Nanobody side chains at the surface of a ferredoxin subunit

The target is the non-heme iron oxygenase ferredoxin subunit from Sphingomonadaceae: MSRFVPVPGAATLADNAALAVEIDGTAVLVCRSGDSFHAIANQCTHADEPLTCGRIRNGWIACPAHGARFDLASGEVYGPPATEALRTFPVRVTEGVVEVAVSVA

The starting nanobody, numbered sequentially along its chain, is: EVQLQASGGGLVQPGGSLRLSCAASGILSSFLLMSWYRQAPGKQREVVATIFDDDEEGYQDSVEGRFTISRDMAKNTVYLQMNSLKPEDTAVYFCNARDRRDKRVEYWGQGTQVTVSS

Backbone model:
């Protein structure tokens, strides 16, 4: 059963901005792209670097270390240097509050 | 119907250079990104370099510093300049494009052979 956890501050994110949080021991990056919110693992699959300061455009995020790009909705890698997709997490907005569900390890 | 035509492969000595070209039948701005892939005998196809619609570039670790991807919007062509070639770069090289409007749609060109041998 998925448990959705509120992420304070995420609802006020600017377009193409992100908020780093830890949910049940998992590093998560909550991102806004247009009117949509996404949640991804806050660890690039190329070099394990945080994505916190990554550039977000057109529904993708670029890792600040080596520029690996990932689709925010699916986690799909968009070419090198990364070769593995990011883990994504379900997101919903309930009464103006952004919530994220992670699988508790 | 988008068509991609890759060319420029050949036989070259170690340390040599080649430039691959990928001509698109459509306008390059209709793509989110274009990539070069390669496949050596008995190996899985792997991405080598990618150029995005904002001209940012990404490279596989083993080719960074040696290969350069670029594009010419007027000719609707993407290039891969390959310098300091090594025998392990021997492969069939393919170009690929991903549609901007539907990111699940990919287009593939025919391969061009690159052989690096002493």

All structures and binding outcomes here are computed predictions, with no experiment behind them.

1. We begin with K103R in the binder's CDR3, and predicted affinity is essentially unchanged. The lysine forms a salt bridge with target D71. Arginine keeps that bridge and adds a hydrogen bond to the backbone of target N58, but the extra bond brings no evident benefit. The starting design remains the current lead.

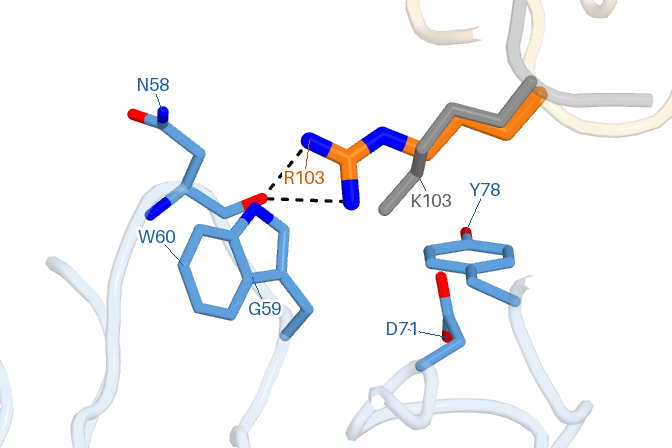
K103R is shown with target N58, W60, D71 and Y78, with the old side chain in gray, the new one in orange and target residues in blue. The close-ups each come from a single predicted structure, whose polar contacts are dashed; the text follows the consensus of the predictions, so the two can differ.

2. The next mutant, E57T in CDR2, is computed to be neutral. Neither glutamate nor threonine makes a lasting contact with the target. The neighboring binder residue E56 stops resting against target R69, although it keeps its salt bridges, and that small adjustment seems to cost little. We keep E57.

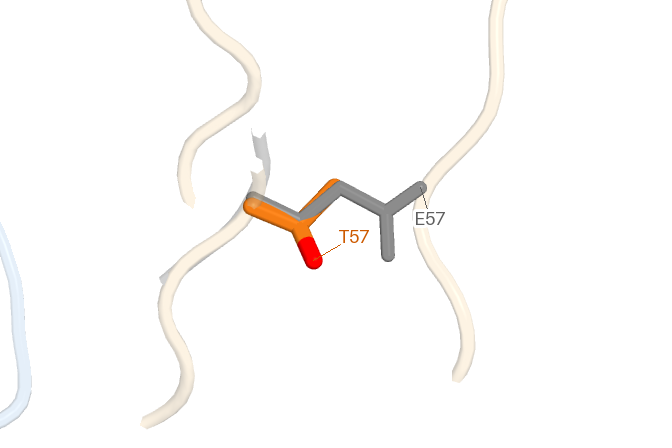
The binder's E57T swap is shown, with no target residue near enough to draw.

3. Also in CDR2, F52L gives a predicted loss. The phenylalanine lies against target R69 and Y78, and with leucine the complex can no longer be modelled with confidence. A flat aromatic ring suits both an arginine's guanidinium group and a tyrosine's ring, so a plausible reading is that being hydrophobic is not enough here. F52 stays.

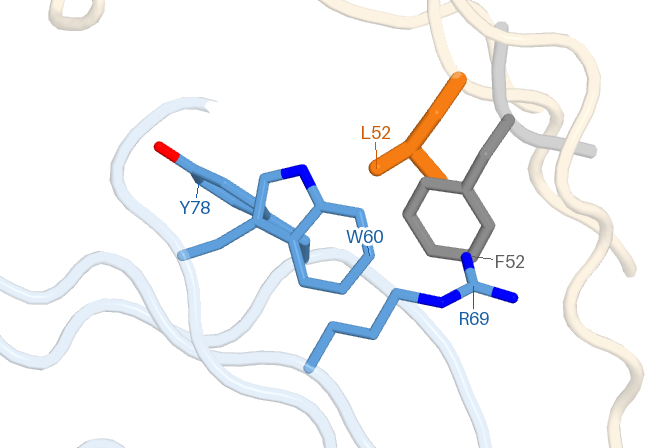
F52L is shown with target W60, R69 and Y78.

4. R101L, in CDR3, makes no appreciable difference to predicted binding. Trading a positive charge for a hydrophobic group is a big chemical change, but neither side chain engages the target in a sustained way. Belonging to a CDR does not by itself put a residue in the interface. The swap is set aside.

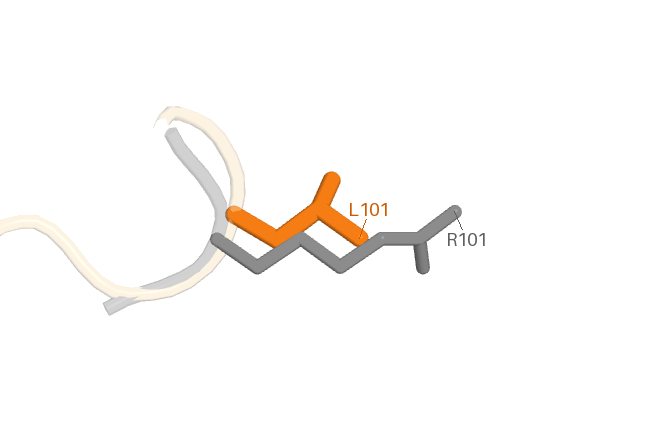
The R101L site on the binder has no target residue close enough to be drawn.

5. With E56D in CDR2, we expect about the same affinity. Glutamate forms salt bridges with target R55 and R69 and also leans against R69. Aspartate, one methylene shorter, does all the same things. These long, flexible arginines can apparently meet a carboxylate at either reach, and the current lead retains E56.

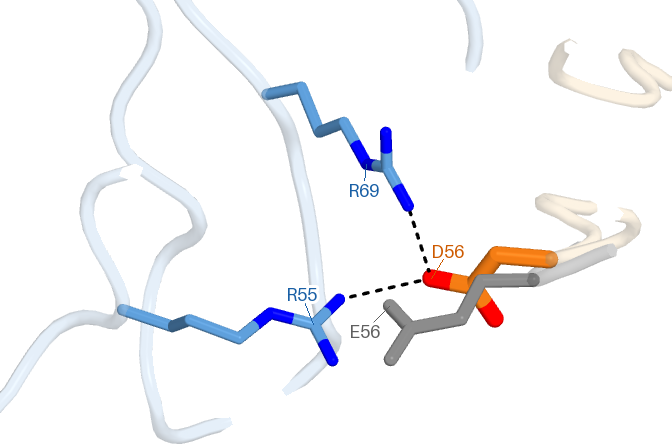
E56D appears beside target R55 and R69.

6. T50L, at the start of CDR2, is computed to be strongly unfavorable. The threonine only grazes target G79 and P80, which might look like an invitation to add bulk, yet the leucine mutant has no reliable bound arrangement. Perhaps this glycine and proline stretch sits too close for a larger group, or perhaps the threonine's hydroxyl supports the binder's own structure. We keep T50.

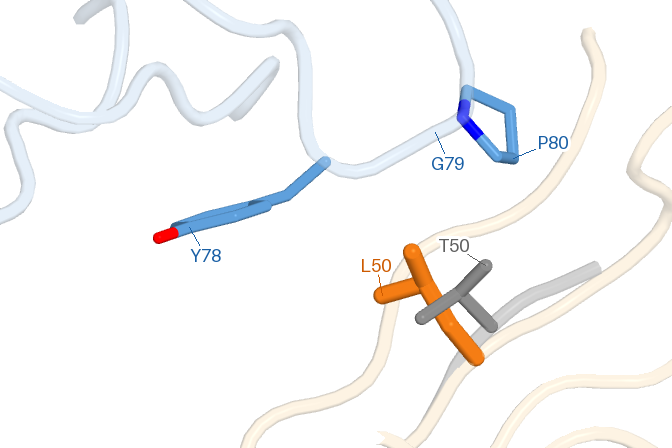
T50L is shown with target Y78, G79 and P80.

7. In CDR3, R98G is expected to reduce affinity. The arginine does two jobs, pairing its charge with target E76 and laying its side chain against target Y78. Glycine can do neither, and the mutant's placement on the target becomes uncertain. The lost charge, the lost packing and a more flexible backbone could all contribute, and this swap cannot separate them. R98 is retained.

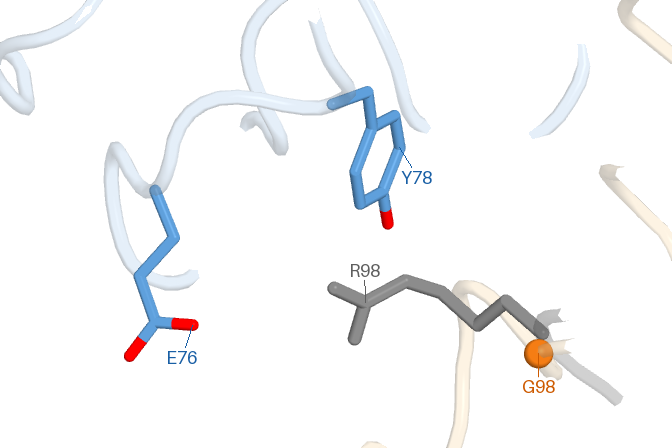
R98G is shown alongside target E76 and Y78.

8. Moving to CDR1, L33W brings a predicted loss. The leucine nestles against target Y78, whereas the tryptophan mutant yields no trustworthy model of the complex. Binder L32, F52 and R98 also gather around that tyrosine, so there may simply be too little room for an indole ring. The starting design is still the current lead.

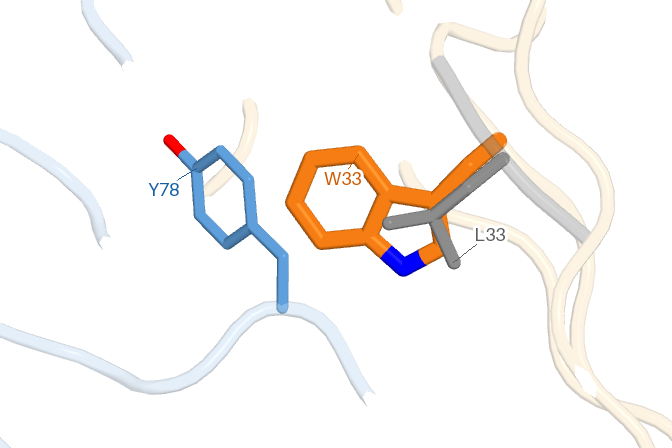
L33W is shown next to target Y78.

9. Back in CDR2, G58N produces a large predicted gain. The glycine hardly reaches target P80. Asparagine settles against that proline and forms hydrogen bonds to the backbone of target G67 and P80. Its short amide can both donate and accept hydrogen bonds, and main-chain partners are held more firmly in place than flexible side chains, which probably explains why it fits so well. This mutant becomes the current lead, and the following swaps are made on it.

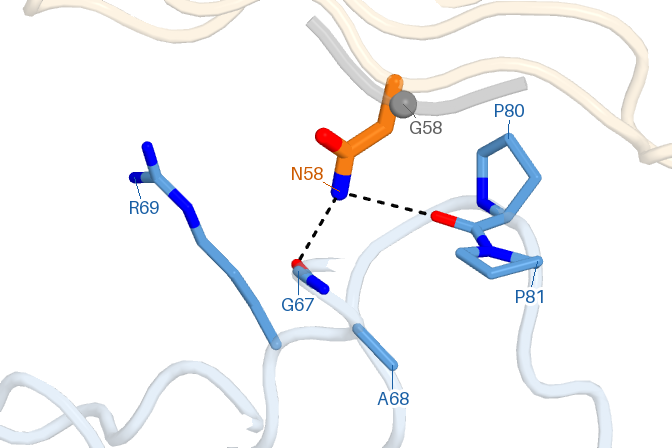
G58N is shown with target G67, A68, R69, P80 and P81.

10. E106Q, in CDR3, leaves predicted affinity about where it is. The glutamate sits near target E76, placing like charges together. Glutamine removes that pairing and forms no persistent contact of its own. The repulsion may be mild to begin with, or its removal may bring little without a favorable interaction to replace it. E106 stays.

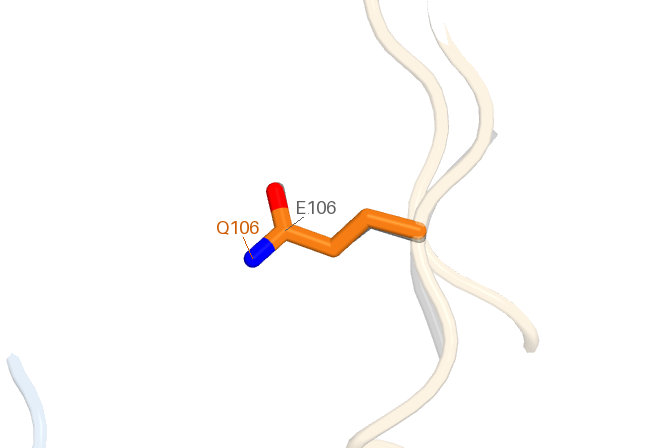
The binder's E106Q swap is shown, with no target residue within drawing range.

11. One position earlier, V105I is computed to be neither favorable nor unfavorable. Both residues are branched and hydrophobic, and neither stays in touch with the target. The added carbon presumably has nothing across the interface to lean on, and the current lead is unchanged.

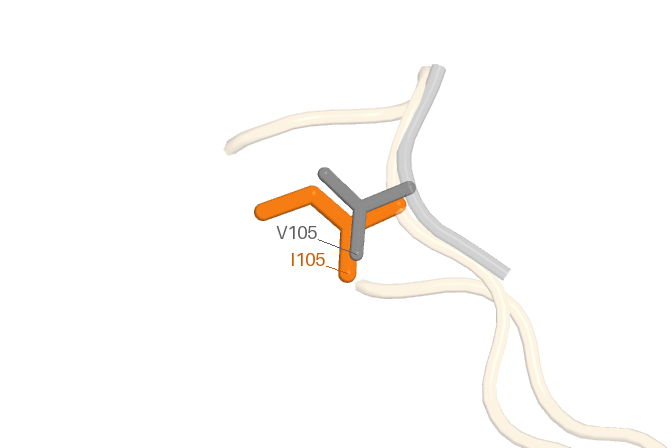
V105I is shown on the binder, with no target residue close enough to include.

12. We return to CDR2 with F52S, which is expected to reduce affinity. Where the ring lies against target R69 and Y78, serine only brushes target R57 and R69. The effects spread: binder L32 leaves Y78 for target N58 and W60, and binder L33 also picks up W60. Binder D54 loses its salt bridge with target R69, and binder N58 loses its hydrogen bond to the backbone of target P80. The ring therefore seems to hold the surrounding contacts in register, and we keep it.

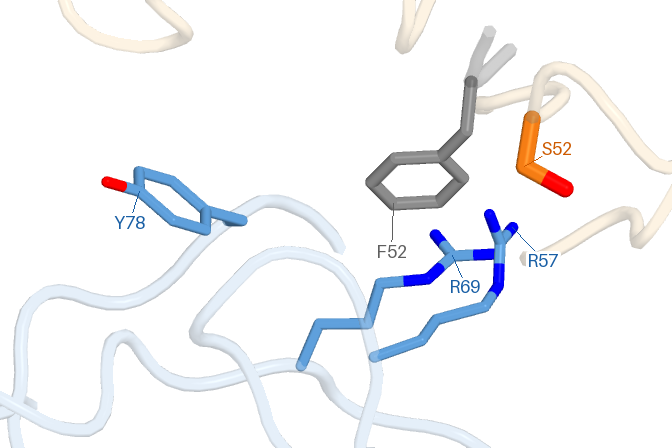
F52S is shown with target R57, R69 and Y78.

13. For R100K in CDR3, the prediction is no real change. The swap preserves the positive charge, and neither residue has a regular partner on the target. We learn only that a conservative substitution is tolerated here, and R100 remains.

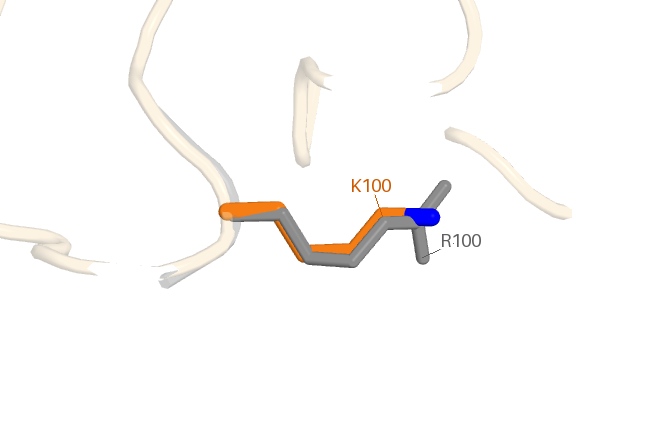
The R100K swap on the binder is shown, with no target residue near enough to appear.

14. S30R, in CDR1, also comes out level with the current lead in predicted binding. Arginine offers much more reach than serine, along with a positive charge, but like serine it finds no stable contact with the target. The swap is not carried forward.

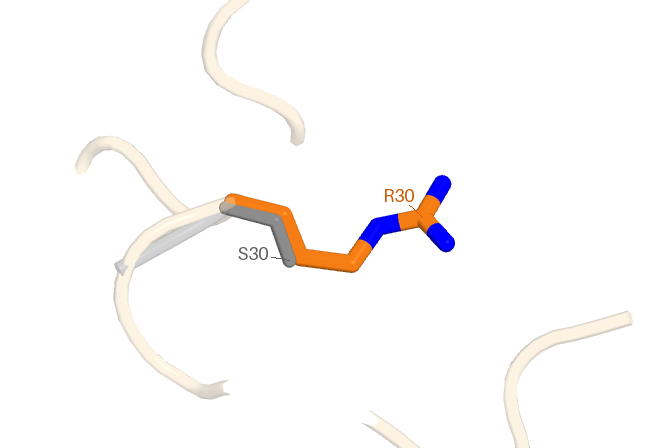
S30R is shown on the binder, with no target residue close enough to draw.

15. Now F52L is made on the design carrying G58N, and the result is a large predicted loss. Once more, replacing the ring that meets target R69 and Y78 leaves no dependable model of the complex, so the hydrogen bonds from binder N58 evidently cannot compensate. The contacts do not explain why leucine fares worse than the smaller serine on this background. Both results suggest a need for the aromatic ring, and F52 stays.

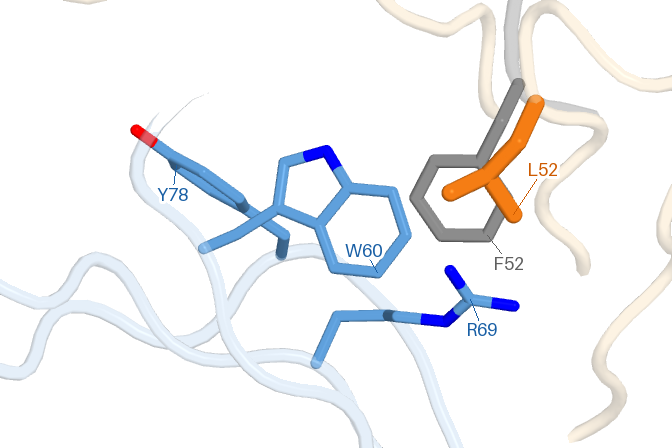
F52L, on the G58N background, is shown with target W60, R69 and Y78.

16. In CDR1, L32F is expected to enhance affinity. Leucine contacts target Y78 alone, while phenylalanine keeps Y78 and extends to target W60. Meanwhile binder K103 gives up its salt bridge with target D71, gaining a hydrogen bond to the backbone of target N58 and contact with Y78. A ring that spans two aromatic residues is a likely source of the gain, though the lysine's shift may share in it. L32F/G58N becomes the current lead.

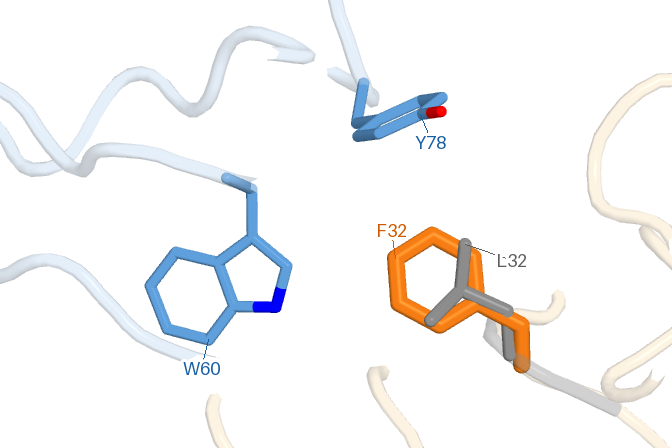
L32F is shown with target W60 and Y78.

17. T50I, in CDR2, is computed to be strongly unfavorable. In the current lead, the threonine rests against target G79. Isoleucine contacts both G79 and P80, but binder V47 loses its contact with G79, and binder K103 comes away from target Y78. Isoleucine shares threonine's branching at the beta carbon and still fares badly, as leucine does. Either extra bulk or the missing hydroxyl could account for both results. We keep T50.

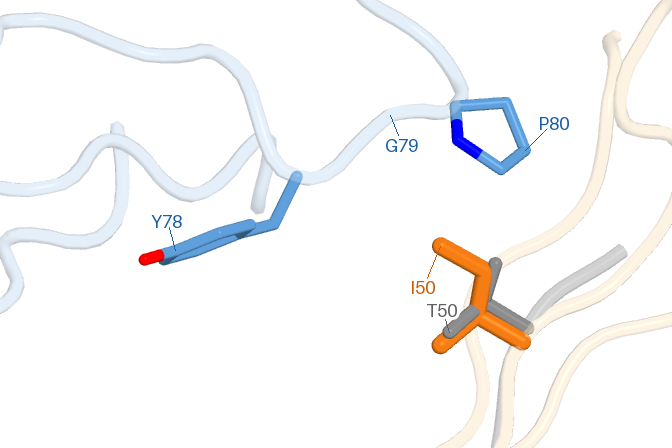
T50I is shown with target Y78, G79 and P80.

The best design overall is L32F/G58N, a large predicted gain over the start, with an interface modelled at moderate confidence.

Its sequence is: EVQLQASGGGLVQPGGSLRLSCAASGILSSFFLMSWYRQAPGKQREVVATIFDDDEENYQDSVEGRFTISRDMAKNTVYLQMNSLKPEDTAVYFCNARDRRDKRVEYWGQGTQVTVSS

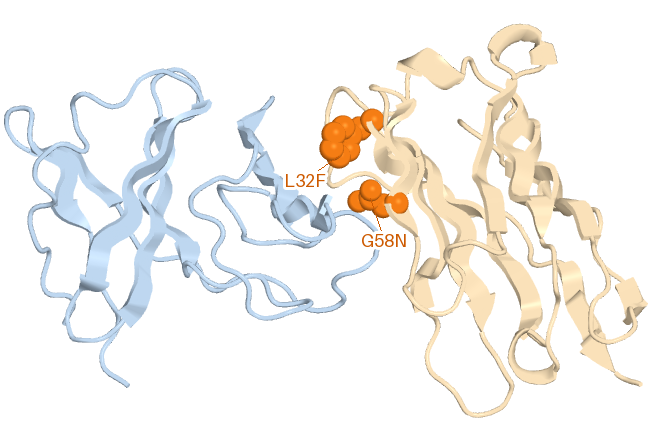
The whole final complex is shown with the target in pale blue, the binder in pale orange and the side chains that differ from the start as orange spheres.

So what does this target want from a binder? The predictions favor close, well-sized packing around target Y78. Binder position 52 does best with phenylalanine, lying against target R69 and Y78, and position 32 benefits from phenylalanine reaching across to target W60. Position 33 prefers leucine to the much larger tryptophan. Arginine at binder position 98 combines contact with Y78 and a salt bridge to target E76.

They also favor polar groups with well-placed partners. Asparagine at binder position 58, bonding to the backbone of target G67 and P80, gives the largest predicted gain. Binder D54 and E56 supply negative charge for target R55 and R69, and either acid serves at 56. Binder K103 joins the packing at Y78, while in the framework V47 meets target G79 and P80, and D61 forms a hydrogen bond with target H46. Binder positions 47, 54 and 61 are never varied, so their importance is inferred from contacts alone.

The predictions argue against removing the ring at binder position 52, stripping the side chain from 98, putting tryptophan at 33, or replacing the small, polar threonine at 50 with a larger hydrophobic residue. The swaps tried at binder positions 30, 57, 100, 101 and 105, which make no lasting contact with the target, offer no predicted benefit, and neither does neutralizing E106. What the models favor is extending a side chain where a suitable partner is within reach and the central contacts stay in place.